Interviewer: The target is a ribbon-helix-helix domain-containing protein from Pseudomonadota.

Its sequence: MTDQPLHPPVKRSVTIAGHPTSISLEPVFWEALEAEATRLALPVNALVARIDVERMEADDPPNLTSAIRQWLWHRRSDQTAA

The starting minibinder: HNYYYDIIINAYIIAFVRERLIAAGDRNFNDDADDADDDDEYAAAAAAAAGGGGLSPKRRRRLRRLLRRYRRAYRQNRRDLLRALQ

The predicted pose of the binder on its target:
């Protein structure tokens, strides 16, 4: 089963504002998140915290994992012109 | 544990939240960085009554609370670093 593209979420602890926060994301999203963090010269937890801030700006904020997936989706969409 | 990264991350997020509040027209929020209580139901009611200012009252309250949390973490991280260097 080496070519299965779908995977269950992987839970990792990310420290946000001095508190360990448990985040469950599928491996493809962890990889994309790490790639975007590298592009932005940020540690992964800094990027997660930044996305957490952006989700809090919504009138009805999605949970953090949803916000991360949506953020990553929009990042890929912004790069379609290349 | 890398105290320097935690301090830098918290400082980065504090600046980011401040910029978001300023861009939304909330320029004079708690910039004096007083580490008061986390919630203020009286301020929330007053903000709802005002009905303006670029951010909705609940978004402003959430960002202010988040900013206080990161400032508290930043100060604790700096204290922990200074203790570790002694």
């Amino acid at each position: 089963m080496t070519d299965q593209p779908l995977h269950p979420p992987v839970k990792r602890s990310v420290t946000i504002a001095g508190h360990p926060t448990s985040i469950s994301l599928e491996p493809v999203f962890w990889e994309a998140l790490e790639a975007e963090a590298t592009r932005l010269a940020l540690p992964v937890n800094a990027l997660v915290a930044r996305i957490d801030v952006e989700r809090m700006e919504a009138d009805d904020p999605p949970n953090l994992t949803s916000a991360i997936r949506q953020w990553l989706w929009h990042r890929r969409s912004d790069q379609t012109a290349a | 544990h890398n105290y320097y990264y935690d301090i830098i991350i918290n400082a980065y997020i504090i600046a980011f939240v401040r910029e978001r509040l300023i861009a939304a027209g909330d320029r004079n929020f708690n910039d004096d960085a007083d580490d008061a209580d986390d919630d203020d139901e009286y301020a929330a009611a007053a903000a709802a009554a005002a009905g303006g200012g670029g951010l909705s009252p609940k978004r402003r309250r959430r960002l202010r609370r988040l900013l206080r949390r990161y400032r508290r973490a930043y100060r604790q991280n700096r204290r922990d670093l200074l203790r570790a260097l002694q």

Designer: Every structure and every verdict on binding here is computed, not measured.

Interviewer: What happens with D6L/F16K, in the binder's first helix?

Designer: It ranks worse, so the start remains our reference, the design to beat. Binder D6 has no stable contact, while F16 lies against target R50, V53 and E54. The variant cannot be placed reliably. Lysine beside target R50 may be repelled, but the swaps aren't tested separately.

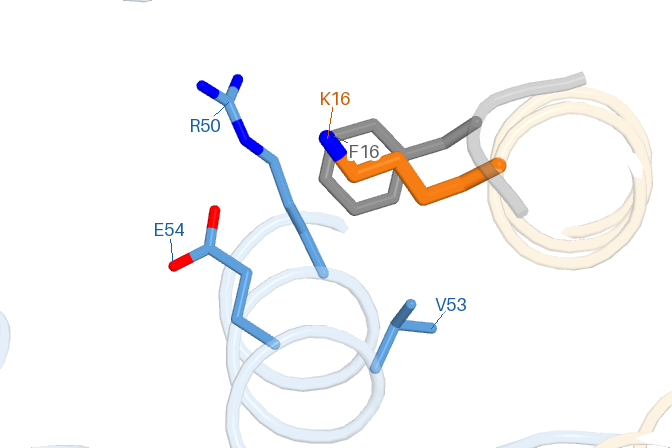
F16K is overlaid on the earlier pose near target R50, V53 and E54, with the old side chain gray, the new orange and target residues blue. Dashes in these pictures mark polar contacts in a single prediction; the description keeps to bonds found in a majority of the models.

Interviewer: And R59Q, in the third helix?

Designer: That ranks better and becomes the reference. Glutamine keeps the hydrogen bond to target E57's backbone and replaces a salt bridge to target D59 with a hydrogen bond. Contact with target A58 goes, while binder L55 settles against E57. The shorter side chain may fit this acidic edge more comfortably.

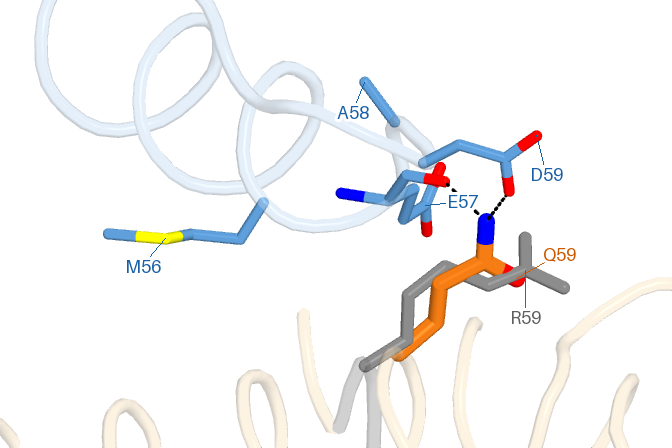
R59Q is shown with target M56, E57, A58 and D59.

Interviewer: What about R62M, a turn further along?

Designer: The design ranks worse. Binder R62 hydrogen-bonds to the backbone of target M56 and A58 and rests against M56 and P61. With methionine, no dependable pose emerges, plausibly because its side chain cannot donate those bonds.

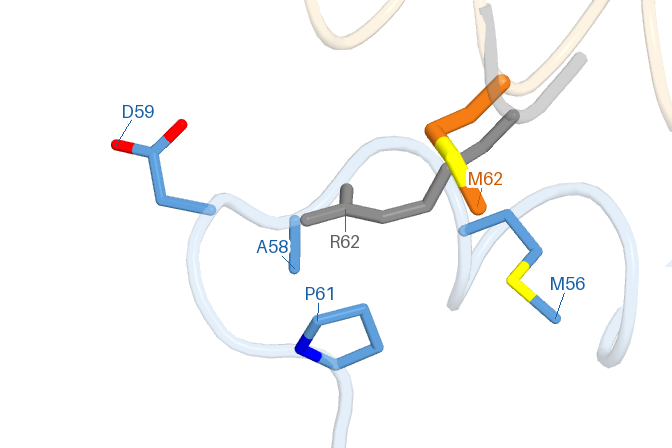
R62M is shown with target M56, A58, D59 and P61.

Interviewer: How does D6Y fare in the first helix?

Designer: It ranks better and is carried forward. Where aspartate makes no lasting contact, tyrosine reaches target T15 and hydrogen-bonds to target N45. A large ring with a polar tip seems to extend the interface.

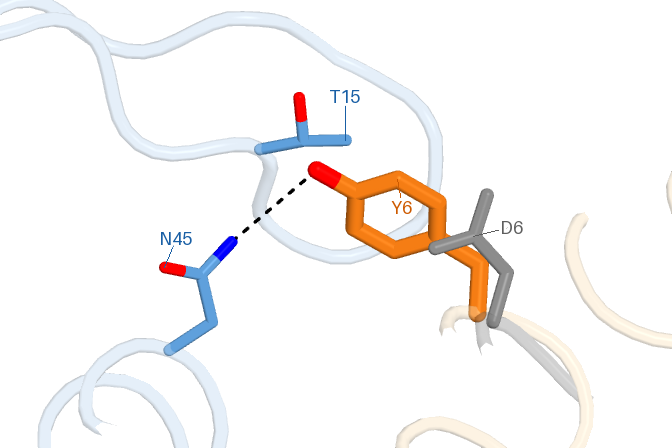
D6Y is shown with target T15 and N45.

Interviewer: What does Q59R/L63H/Y70V do to the third helix?

Designer: This round ranks far worse. In the reference, binder Q59 and L63 meet target E57, and binder Y70 covers target A17; the variant has no convincing placement. It undoes the helpful glutamine, makes a hydrophobic contact polar and removes a ring, and any of these could contribute.

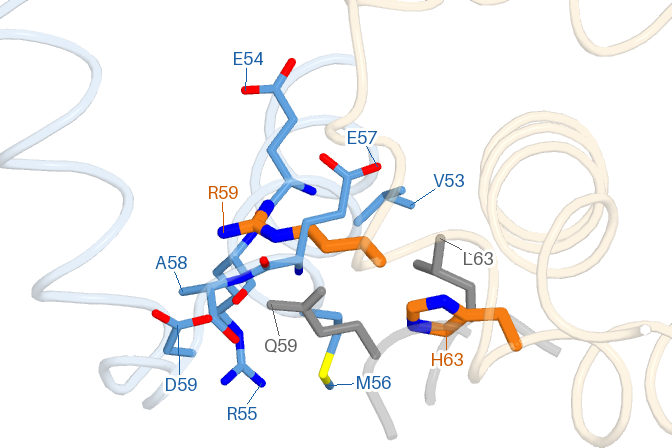
Q59R/L63H is overlaid on the earlier pose beside target V53 through D59.

Interviewer: And Y5E, near the binder's N-terminus?

Designer: It ranks worse. Tyrosine leans on target P43 and N45, whereas glutamate only grazes P43. Binder Y70 picks up target I16, but that apparently doesn't offset the lost packing or the added charge.

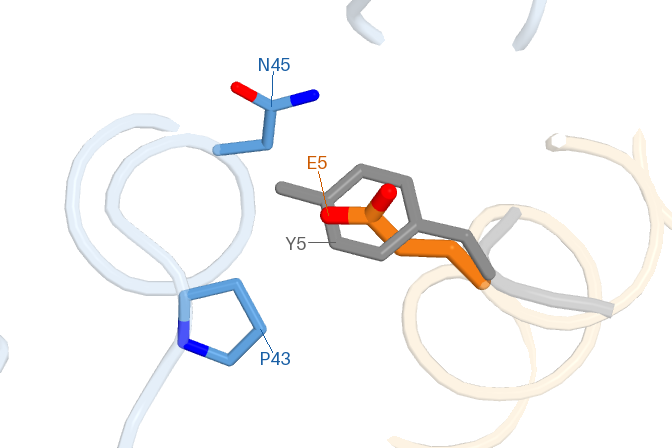
Y5E is shown with target P43 and N45.

Interviewer: What comes of I9W/L63R, in the first and third helices?

Designer: The pair ranks far worse. Binder I9 sits against target P43 and A46, and binder L63 against target E57. Afterward, the binder's position is uncertain. Tryptophan may be too bulky for that spot, though the arginine could also be responsible.

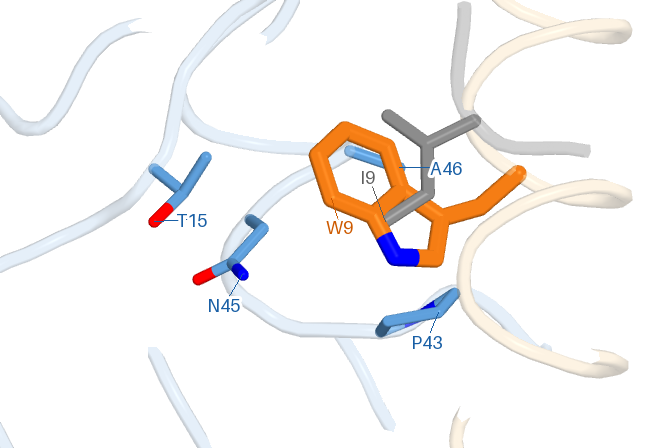
I9W is shown with target T15, P43, N45 and A46.

Interviewer: How about Y5Q/F16I, both in the first helix?

Designer: It ranks about the same, and the reference stays. Glutamine only brushes target P43, and isoleucine keeps target R50 while losing V53 and E54. The thinner contacts don't explain the tie, but it suggests neither ring is indispensable here.

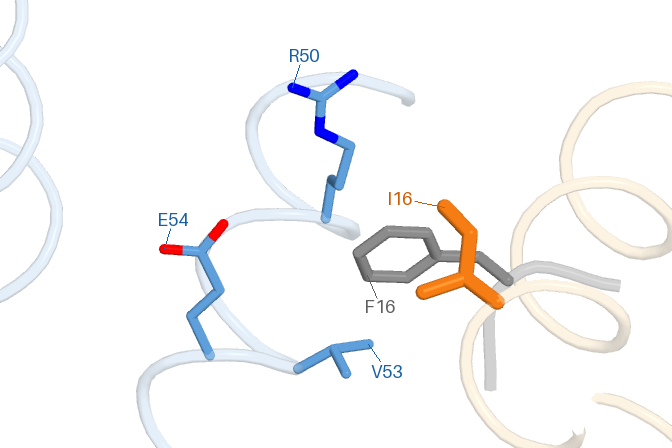
F16I is shown with target R50, V53 and E54.

Interviewer: And R20N/Q59R/R69V, across the first and third helices?

Designer: That ranks far worse. Binder R20 forms a salt bridge with target E57, binder Q59 bonds to that same acidic stretch, and binder R69 merely skims target I16, A17 and H19. The variant finds no reliable pose. Losing the salt bridge and the glutamine may both matter, though neither is isolated here.

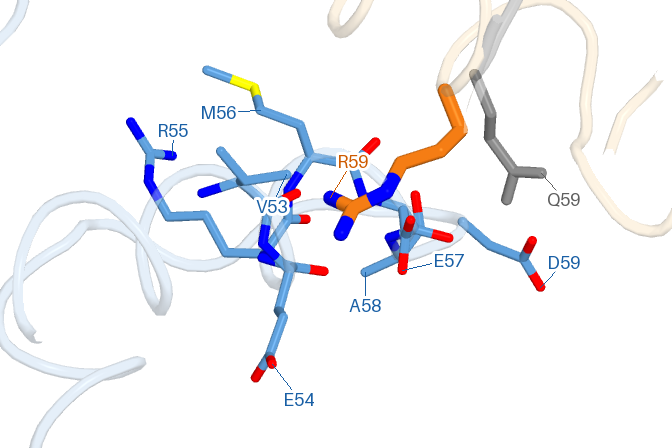
Q59R is overlaid on the earlier pose beside target V53 through D59.

Interviewer: What follows from Y6L/F16E/R20L, along the first helix?

Designer: It also ranks far worse. The swaps remove the hydroxyl that bonds to target N45, the ring over target R50, V53 and E54, and the charge paired with target E57. No trustworthy complex is predicted, perhaps because the helix loses support along its whole length.

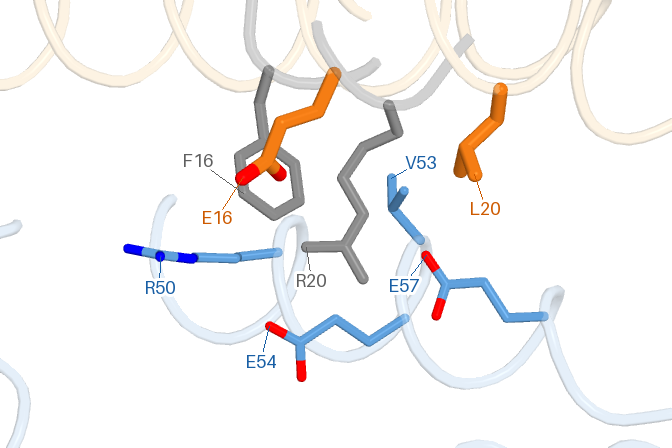
F16E/R20L is shown with target R50, V53, E54 and E57.

Interviewer: What about L55H, in the loop before the third helix?

Designer: The ranking is essentially unchanged, so leucine stays. Both side chains touch target E57, and histidine adds a hydrogen bond to it. Such a bond may do little more than replace one to water.

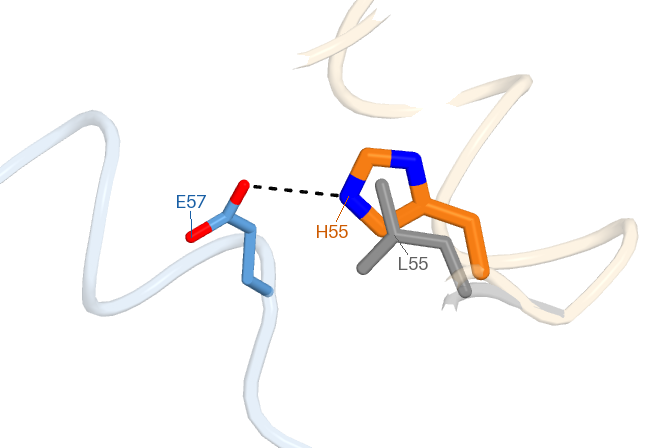
L55H is shown with target E57.

Interviewer: And R62I, back in the third helix?

Designer: The design ranks far worse. Isoleucine still touches target M56, but loses target P61 and the backbone bonds to M56 and A58. Binder Q59 also loses its bond to target D59, and binder L63 leaves target E57. Together with the methionine result, this suggests arginine anchors the region in a way hydrophobic packing cannot.

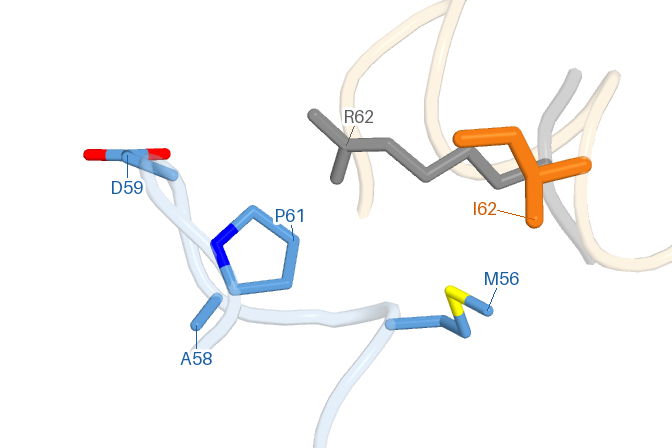
R62I is shown with target M56, A58, D59 and P61.

Interviewer: How does I9V/V17I/Y70H turn out, in the first and third helices?

Designer: It ranks better, and all three swaps enter the reference. Valine keeps target P43 and A46 and adds N45, isoleucine stays on target V53, and histidine stays on target A17. Binder Y5 now hydrogen-bonds to target N45's backbone and side chain. The smaller valine might let the helix sit closer, but the credit belongs to the group.

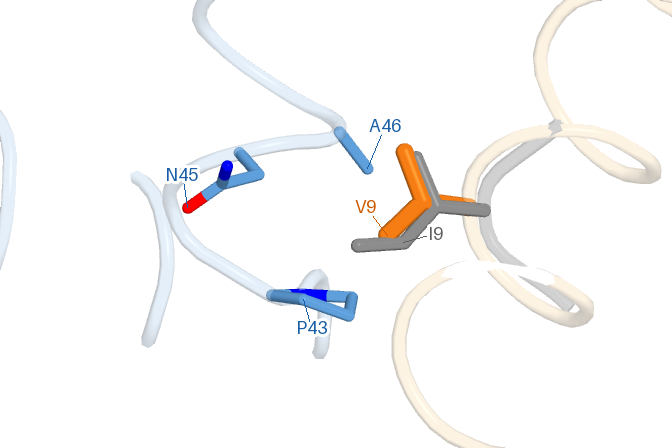
I9V is shown with target P43, N45 and A46.

Interviewer: What about Y6R/N10M, a turn apart in the first helix?

Designer: That pair ranks far worse. Arginine gives up tyrosine's packing against target T15, and methionine only grazes target A17 and G18, little more than asparagine does. Binder Y5 loses its bond to target N45's backbone, and binder F16 slips off target E54. Losing the tyrosine is a plausible cause, though methionine may contribute.

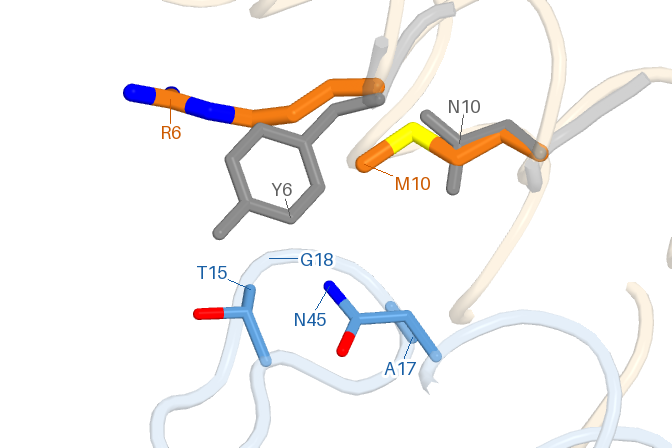
Y6R/N10M is shown with target T15, A17, G18 and N45.

Interviewer: And H70I, in the third helix?

Designer: On its own, it ranks far worse. Histidine rests on target A17, and with isoleucine the binder has no clear placement. Tyrosine also serves here, while valine appears in a losing combination, so a flat, partly polar ring may suit this target loop better than a branched aliphatic chain.

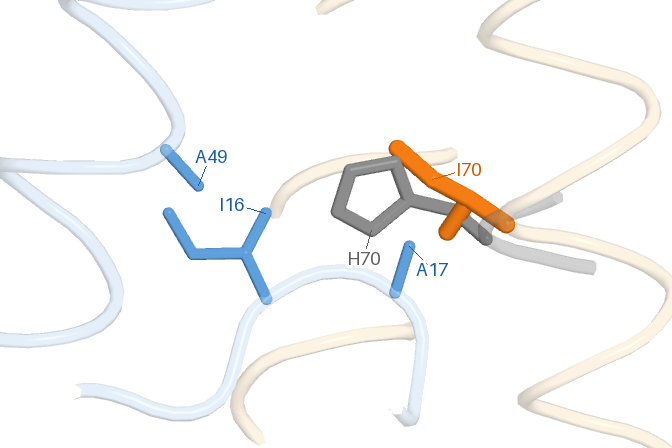
H70I is shown with target I16, A17 and A49.

Interviewer: What does I13V/K58E do, in the first and third helices?

Designer: It ranks better and becomes the reference. Valine keeps target A49 but drops target R50, and binder position 58 makes no stable contact either way. The contacts don't explain the gain; a closer fit or the altered charge might.

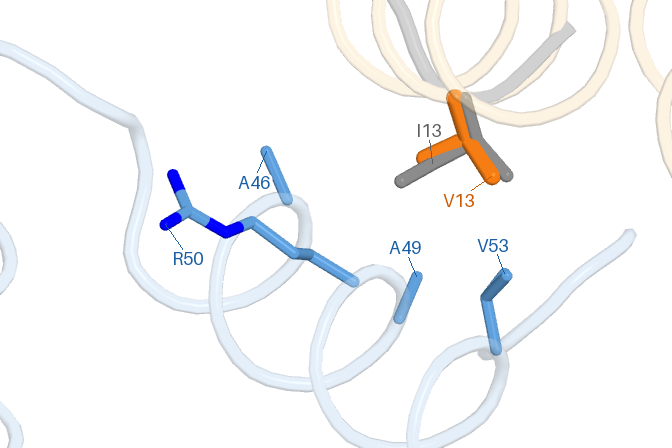
I13V is shown with target A46, A49, R50 and V53.

Interviewer: Which design is best overall?

Designer: The one carrying D6Y/I9V/I13V/V17I/K58E/R59Q/Y70H, which ranks far better than the start and has a confidently predicted interface.

Its sequence: HNYYYYIIVNAYVIAFIRERLIAAGDRNFNDDADDADDDDEYAAAAAAAAGGGGLSPEQRRRLRRLLRRHRRAYRQNRRDLLRALQ

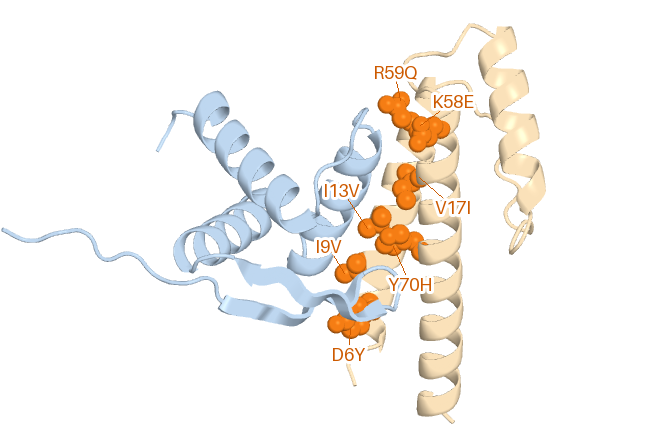
The final complex shows the target in pale blue and the binder in pale orange, with side chains that differ from the start as orange spheres.

Interviewer: So what does this target want from a binder?

Designer: On the binder's first helix, the predictions favor tyrosines at 5 and 6, meeting target P43, N45 and T15. They favor compact hydrophobic side chains at 9, 13 and 17, along target A46, A49 and V53, though those swaps win only in combinations. Binder Y12 and F16 cover target R50, and binder R20 pairs with target E57.

On the third helix, they favor glutamine at 59 beside target E57 and D59, arginine at 62 to bond with the target backbone, and a ring at 70 over target A17. Binder leucines 63 and 66 supply packing around target M56.

The clearest things to avoid are hydrophobic replacements for binder R62, isoleucine at 70 and glutamate at 5. Charge at 16 or 63, great bulk at 9 and loss of R20 are also suspect, but that evidence comes only from combined swaps.